# Substitutions in a minibinder for a Sphingomonadaceae DUF6438 domain-containing protein

Target sequence: MKLRSIAAVLPLLAAGCAMQPGAAPDTPVPIEREAVTYSTAPCFGFCPVYSVTMTPEGEGVFTGQRHVAATGERRFSVDRATAARFIEHLGAVKPVAGDRRIEMGSPDCGVAPTDMPSIDVRWDANTGAAPQSLHLYLGCRSDEANRVRAVLEAAPALLPIDAFVGKR

Starting binder sequence: MLERFEERFKSEEDFKDYRYDRFQDDEEVIREYERERDEFYEKYEDDFKGGNGEEALRKFEEFRRRFFLKKLEEERR

The two are predicted to dock like this:
Amino acid sequence: MKLRSIAAVLPLLAAGCAMQPGAAPDTPVPIEREAVTYSTAPCFGFCPVYSVTMTPEGEGVFTGQRHVAATGERRFSVDRATAARFIEHLGAVKPVAGDRRIEMGSPDCGVAPTDMPSIDVRWDANTGAAPQSLHLYLGCRSDEANRVRAVLEAAPALLPIDAFVGKR
Amino acid sequence: MLERFEERFKSEEDFKDYRYDRFQDDEEVIREYERERDEFYEKYEDDFKGGNGEEALRKFEEFRRRFFLKKLEEERR
Repeated sequence: MKLRSIAAVLPLLAAGCAMQPGAAPDTPVPIEREAVTYSTAPCFGFCPVYSVTMTPEGEGVFTGQRHVAATGERRFSVDRATAARFIEHLGAVKPVAGDRRIEMGSPDCGVAPTDMPSIDVRWDANTGAAPQSLHLYLGCRSDEANRVRAVLEAAPALLPIDAFVGKR
Repeated sequence: MLERFEERFKSEEDFKDYRYDRFQDDEEVIREYERERDEFYEKYEDDFKGGNGEEALRKFEEFRRRFFLKKLEEERR
């Protein structure tokens, strides 16, 4: 009993080292963790036009287009806690399913003037499920649009991208 | 005297395209517009949220037309 049990355990533990690369590409574990892309749209004026993608692992990609200090792609990293805070913050406005548009003509926009910018958020699941999105036209004036705008406008400050966006 | 909108533009889309072409990079005009726009929103915010939103929108569109028609007139001088 004692010799057989001890010997069997030792070989199995040594073979356990081959299990360390369990994240091999050909056998990925499906994770319902989402990468989130936050995008601004052109406005009539000097609005910064950019997007930023944040993965749950803390990998970020900023892409500047217009009225930003950094044009083109800029890669950055944050710790997982910072990534989680950003993603969870935007989760407050994630639609239950599919795509949501708060814009002129939608019931939750109210009556809105034109020429204001928009913000888009896209949630991409790594499981192959269809992505989800939220679009807010920032000219919308309703209690729901005001709630969503407050969440969206606070999001960039959660990431270290101020130097890429620059001043207005 | 300001030109009437209909004498210059076929539609709001035509007016939008013209405003963007002429003024989107004119910092002085854009800063002045943004200041007056924000003042308009502050004054009429309750009307936009309440039952007077369509009237507030019509007044905003008239303000915007007047603002940029005035700027076009000033450029031609």

All structures and binding effects here are model predictions, and experiments might show something different.

## Candidate 1

The binder received Q to M at position 24, Y to F at 33 and R to F at 37. Q24, in a loop, had grazed target F44, F46 and R66, while Y33 and R37, in helix 2, had packed against target F44 and M116, respectively.

Predicted binding was reduced, and the starting sequence remained the parent. No reliable pose emerged, so the cost of removing these polar groups could not be traced to one site.

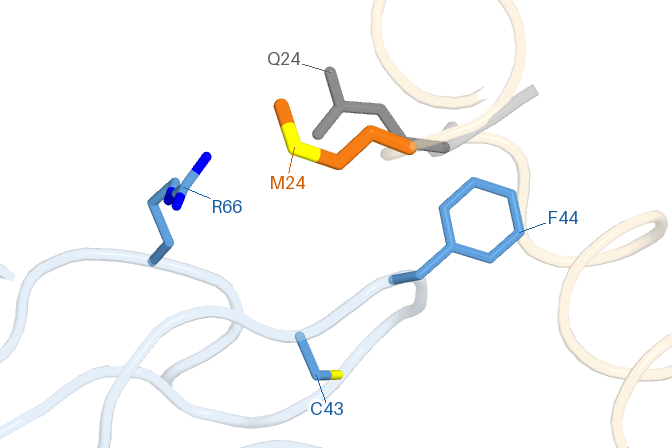
Q to M at binder position 24, overlaid on the parent's pose near target C43, F44 and R66, with the old side chain gray, the new one orange and target residues blue. Each close-up shows one of several predicted models, with close polar atoms joined by dashes; a bond that most other predictions lack is treated as absent in the text.

## Candidate 2

This candidate combined K to L at position 16 with E to M at 34. K16, in helix 1, had made no lasting target contact; E34, in helix 2, had formed a salt bridge with target R168.

The pair improved predicted binding and became the parent sequence. L16 made no lasting contact either, but M34 packed against target G45, where the absence of a side chain may leave room for a flexible, nonpolar group. Hydrogen bonds also appeared from binder Y33 to target D115, binder R37 to the D115 backbone, and binder E45 to target N146. Closer seating may have outweighed the lost salt bridge.

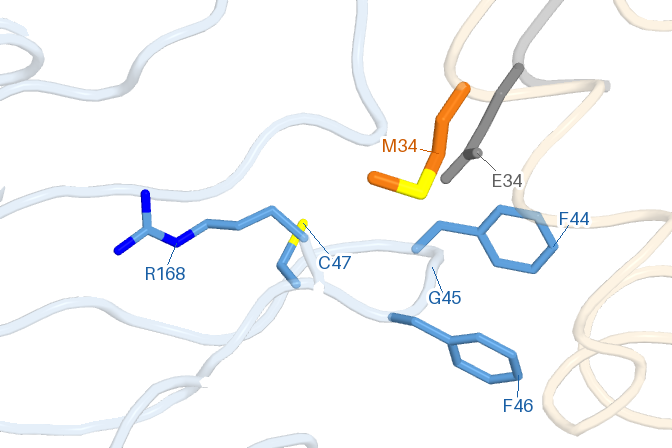
E to M at binder position 34, with target F44, G45, F46, C47 and R168.

## Candidate 3

The substitutions were Y to F at position 41 and L to W at 57. Y41, in helix 2, had rested against target P113, M116 and R141, and L57, in helix 3, against target V111 and P113.

Predicted binding was reduced, and both were discarded. The complex could not be modelled with confidence. Tryptophan may have been too bulky beside P113, although the missing tyrosine hydroxyl could also have mattered.

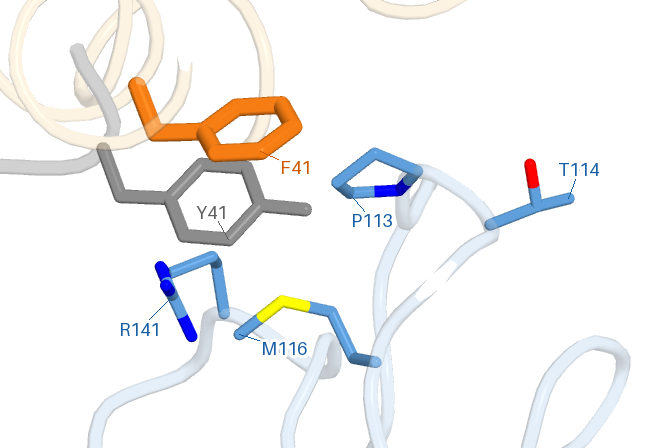
Y to F at binder position 41, with target P113, T114, M116 and R141.

## Candidate 4

Here the binder carried R to M at position 19, Y to A at 33 and R to E at 64. R19, in helix 1, and Y33 had both packed on target F44. All three had engaged target D115, the arginines through salt bridges and Y33 through a hydrogen bond. R64, in helix 3, had also hydrogen-bonded to target T114.

Predicted binding was greatly reduced, so the parent was kept. No dependable pose was found. Stripping D115 of these partners while placing a negative charge nearby was a plausible cause.

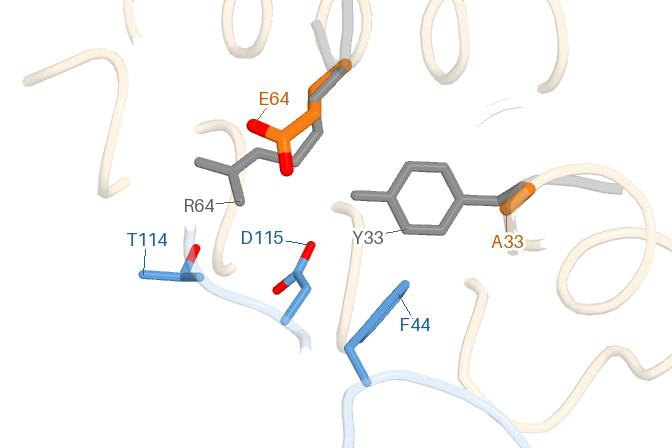
R to E at binder position 64 and Y to A at 33, overlaid on the parent's pose near target F44, T114 and D115.

## Candidate 5

The changes were E to R at position 45, K to F at 49 and L to V at 57. In helix 2, E45 had paired with target R141 and hydrogen-bonded to N146, while K49 had paired with target D143 and touched R141 and S142. L57 had contacted target V111 and P113.

This set was dropped, with predicted binding sharply reduced. The binder's placement was uncertain, but the substitutions probably spoiled a charge match, setting arginine against target R141 and leaving D143 without its lysine.

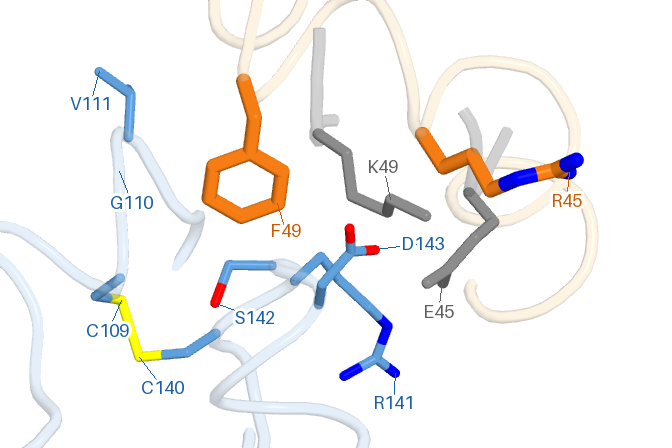
K to F at binder position 49 and E to R at 45, with target C109, G110, V111 and C140 through D143.

## Candidate 6

Helix 2 received R to L at position 31 and Y to K at 33. R31 had hydrogen-bonded to the backbone of target R168, and Y33 had packed on target F44 while bonding to D115.

Predicted binding was strongly reduced, and the parent stood. There was no trustworthy pose to inspect. Lysine could in principle pair with D115, but it may have been a poor replacement for a ring against F44; L31 also lacked any side-chain hydrogen-bond donor.

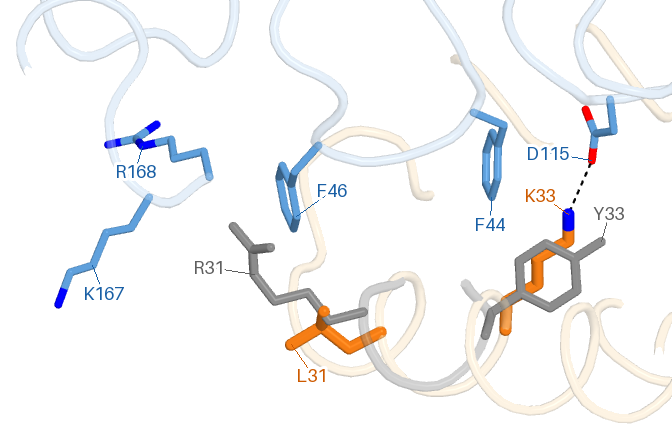
Y to K at binder position 33 and R to L at 31, with target F44, F46, D115, K167 and R168.

## Candidate 7

This candidate introduced E to N at position 27, D to Q at 38 and R to M at 64. In helix 2, E27 had lain against target F46 and D38 had brushed target M116. R64 had bonded to target T114 and D115.

The result was much reduced predicted binding, and none was retained. The binding arrangement remained unresolved. Methionine could reproduce neither polar interaction of R64, which made that substitution a likely contributor.

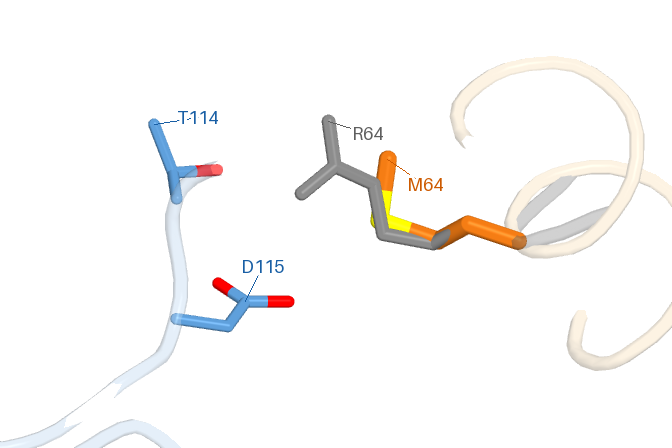
R to M at binder position 64, overlaid on the parent's pose near target T114 and D115.

## Candidate 8

E to R at position 45 was tried with F to Y at 48. E45 had bonded to target R141 and N146, and F48, also in helix 2, had packed against target P113 and R141.

Predicted binding was reduced, leaving the parent in place. The model again gave no firm pose. Repulsion between binder R45 and target R141 was one possible reason, and an unsatisfied hydroxyl on Y48 another.

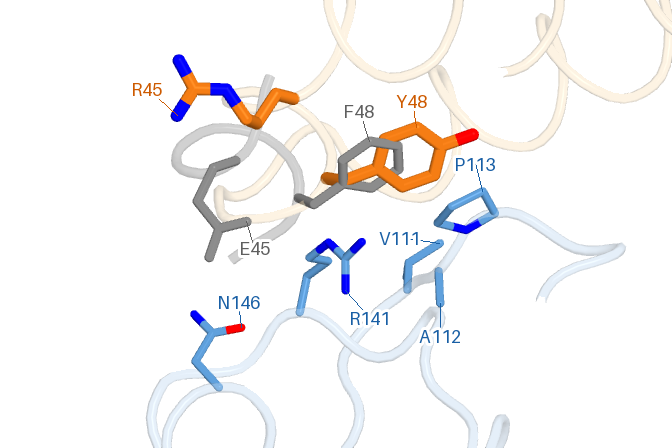
F to Y at binder position 48 and E to R at 45, with target V111, A112, P113, R141 and N146.

## Candidate 9

Two tyrosines were replaced: Y to D at position 20 and Y to L at 41. Y20, in helix 1, had contacted target F44, and Y41 had contacted target P113, M116 and R141.

Predicted binding improved, and both entered the parent sequence. D20 still touched F44, while L41 kept P113 and M116 but no longer reached R141. A compact aliphatic side chain may have suited this nonpolar patch better than a ring, though the contacts did not reveal which substitution helped.

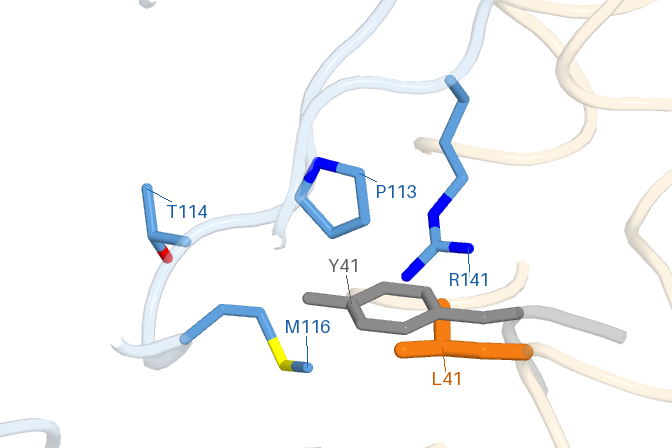
Y to L at binder position 41, with target P113, T114, M116 and R141.

## Candidate 10

The next pair was R to F at position 19 and F to L at 48. R19 had packed on target F44 and formed a salt bridge with D115. F48 had spanned target V111, P113 and R141.

With predicted binding reduced, the pair was set aside. F19 only skimmed F44 and could not form the salt bridge, while L48 retained just R141. Weaker charge pairing and thinner packing probably both contributed.

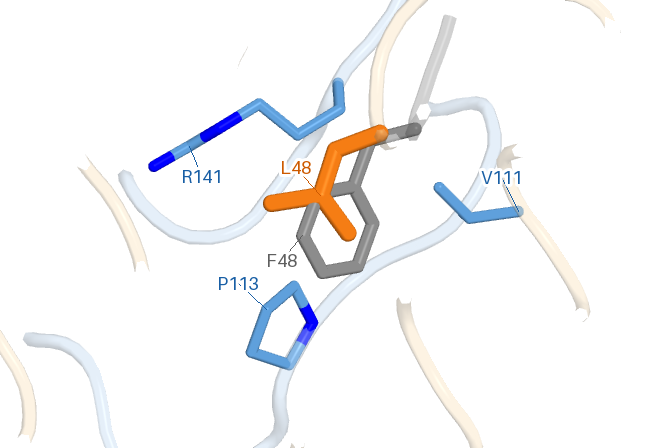
F to L at binder position 48, with target V111, P113 and R141.

## Candidate 11

E to Q at position 12 accompanied K to R at 49. E12, in helix 1, had made no persistent target contact; K49 had touched target S142 and paired with D143.

This candidate showed improved predicted binding and became the parent. Q12 likewise lacked a stable contact, whereas R49 preserved the lysine's interactions and also reached target N146. The broader guanidinium group may have fitted this polar patch better, although an indirect effect of Q12 remained possible.

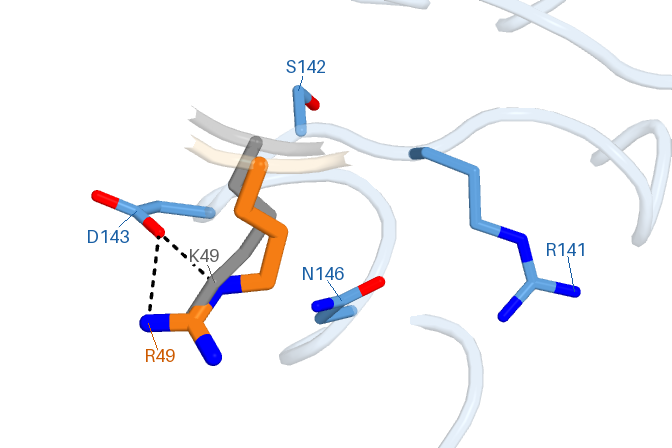
K to R at binder position 49, with target R141, S142, D143 and N146.

## Candidate 12

Helix 3 received L to I at position 57 and F to I at 60. Both original residues had packed against target P113.

Predicted binding was substantially reduced, and neither was kept. Both isoleucines still touched P113, and I57 added target V111 and A112. However, binder Y33 lost its packing on target D115, binder E45 its hydrogen bond to target N146, and binder R49 its salt bridge with target D143. The β-branched side chains may have shifted the helices enough to disturb these other contacts.

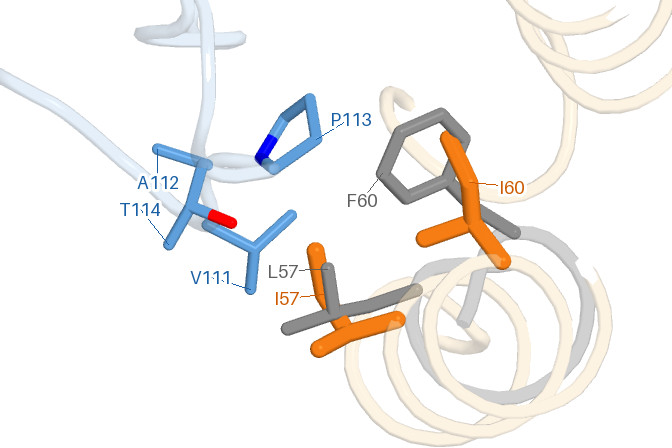
L to I at binder position 57 and F to I at 60, with target V111, A112, P113 and T114.

## Candidate 13

The substitutions were D to E at position 20, R to Y at 31 and E to D at 45. D20 had touched target F44, and R31 target F46. E45 had paired with target R141 and R149 and hydrogen-bonded to N146.

Together they improved predicted binding and were carried forward. E20 and Y31 kept the same partners, D45 held R141 and N146 but not R149, and binder R49 gained packing on target R141. Aromatic contact between Y31 and F46 may have helped, but these small contact changes did not clearly explain the gain.

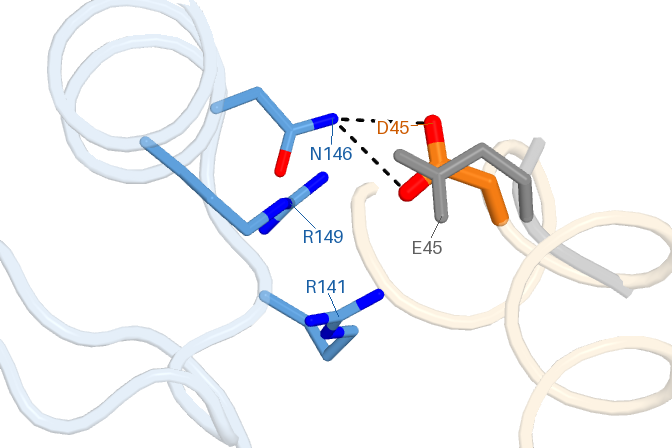
E to D at binder position 45, with target R141, N146 and R149.

## Candidate 14

This candidate carried E to K at position 13 and Y to A at 33. E13, in helix 1, had no regular target partner. Y33 had packed against target F44 and D115 and hydrogen-bonded to the latter.

Predicted binding was heavily reduced, so the parent was retained. Neither new residue held a target contact, although binder L57 picked up target V111. Losing the tyrosine's ring and hydroxyl was the likeliest cause, though the charge reversal at 13 was not tested alone.

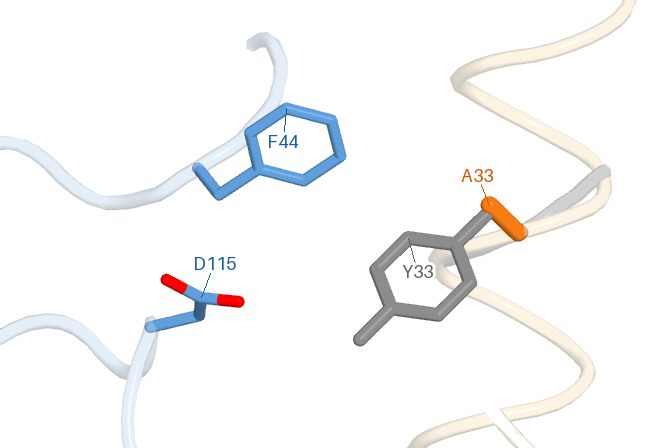
Y to A at binder position 33, with target F44 and D115.

## Candidate 15

R to M at position 19 was combined with F to L at 48. R19 had engaged target F44 and D115, and F48 had covered target V111, P113 and R141.

Predicted binding was greatly reduced, and both were rejected. M19 had no sustained target contact, and L48 lost V111. Binder R37 lost its hydrogen bonds to the backbone of target F44 and D115, and binder D45 its salt bridge with target R141. New contacts from binder L57 to target V111 and binder E61 to target T114 did not compensate. Binder E20 now lay close to target D115, suggesting that R19 had helped offset repulsion between these acids.

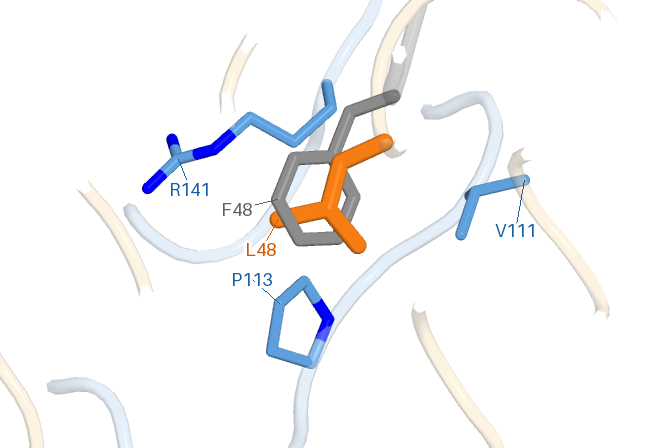
F to L at binder position 48, with target V111, P113 and R141.

## The resulting design

Candidate 13 was the best overall, with a confidently modelled interface and greatly improved predicted binding relative to the start. It carried Q12, L16, E20, Y31, M34, L41, D45 and R49.

Final binder sequence: MLERFEERFKSQEDFLDYREDRFQDDEEVIYEYMRERDEFLEKYDDDFRGGNGEEALRKFEEFRRRFFLKKLEEERR

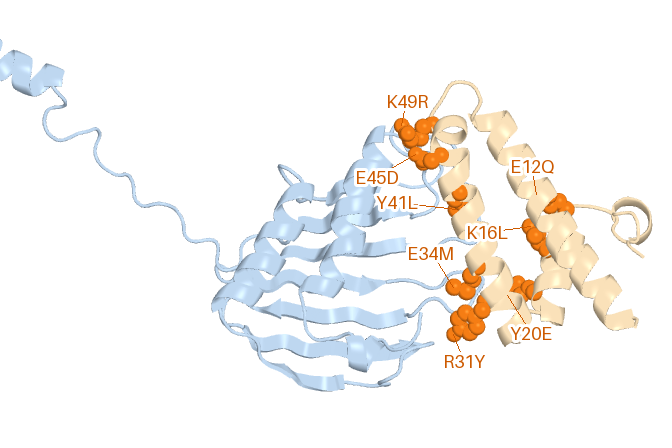
The whole final complex, with the target pale blue, the binder pale orange and side chains that differ from the start as orange spheres.

## What the predictions favored

Every candidate combined substitutions, so preferences at individual positions remained inferences.

Around target D115, the predictions favored positive charges and hydrogen-bond donors: binder R19 and R64 for salt bridges, Y33 for its ring and hydroxyl, and R37 for backbone bonds. The target loop from F44 to C47 suited largely nonpolar packing from binder I30, Y31, Y33, M34 and F68, with E20 and E27 also touching it. Target P113 was best surrounded by binder L41, F48, L57 and F60. Target R141, D143 and N146 called for complementary charges, with an acid at binder position 45 and a base at 49, most favorably aspartate and arginine.

The predictions argued against removing partners of target D115, placing a positive charge at binder position 45, or replacing binder F48 with leucine or tyrosine. They also disfavored combinations that put bulky or β-branched residues at binder positions 57 or 60 in place of the original leucine and phenylalanine.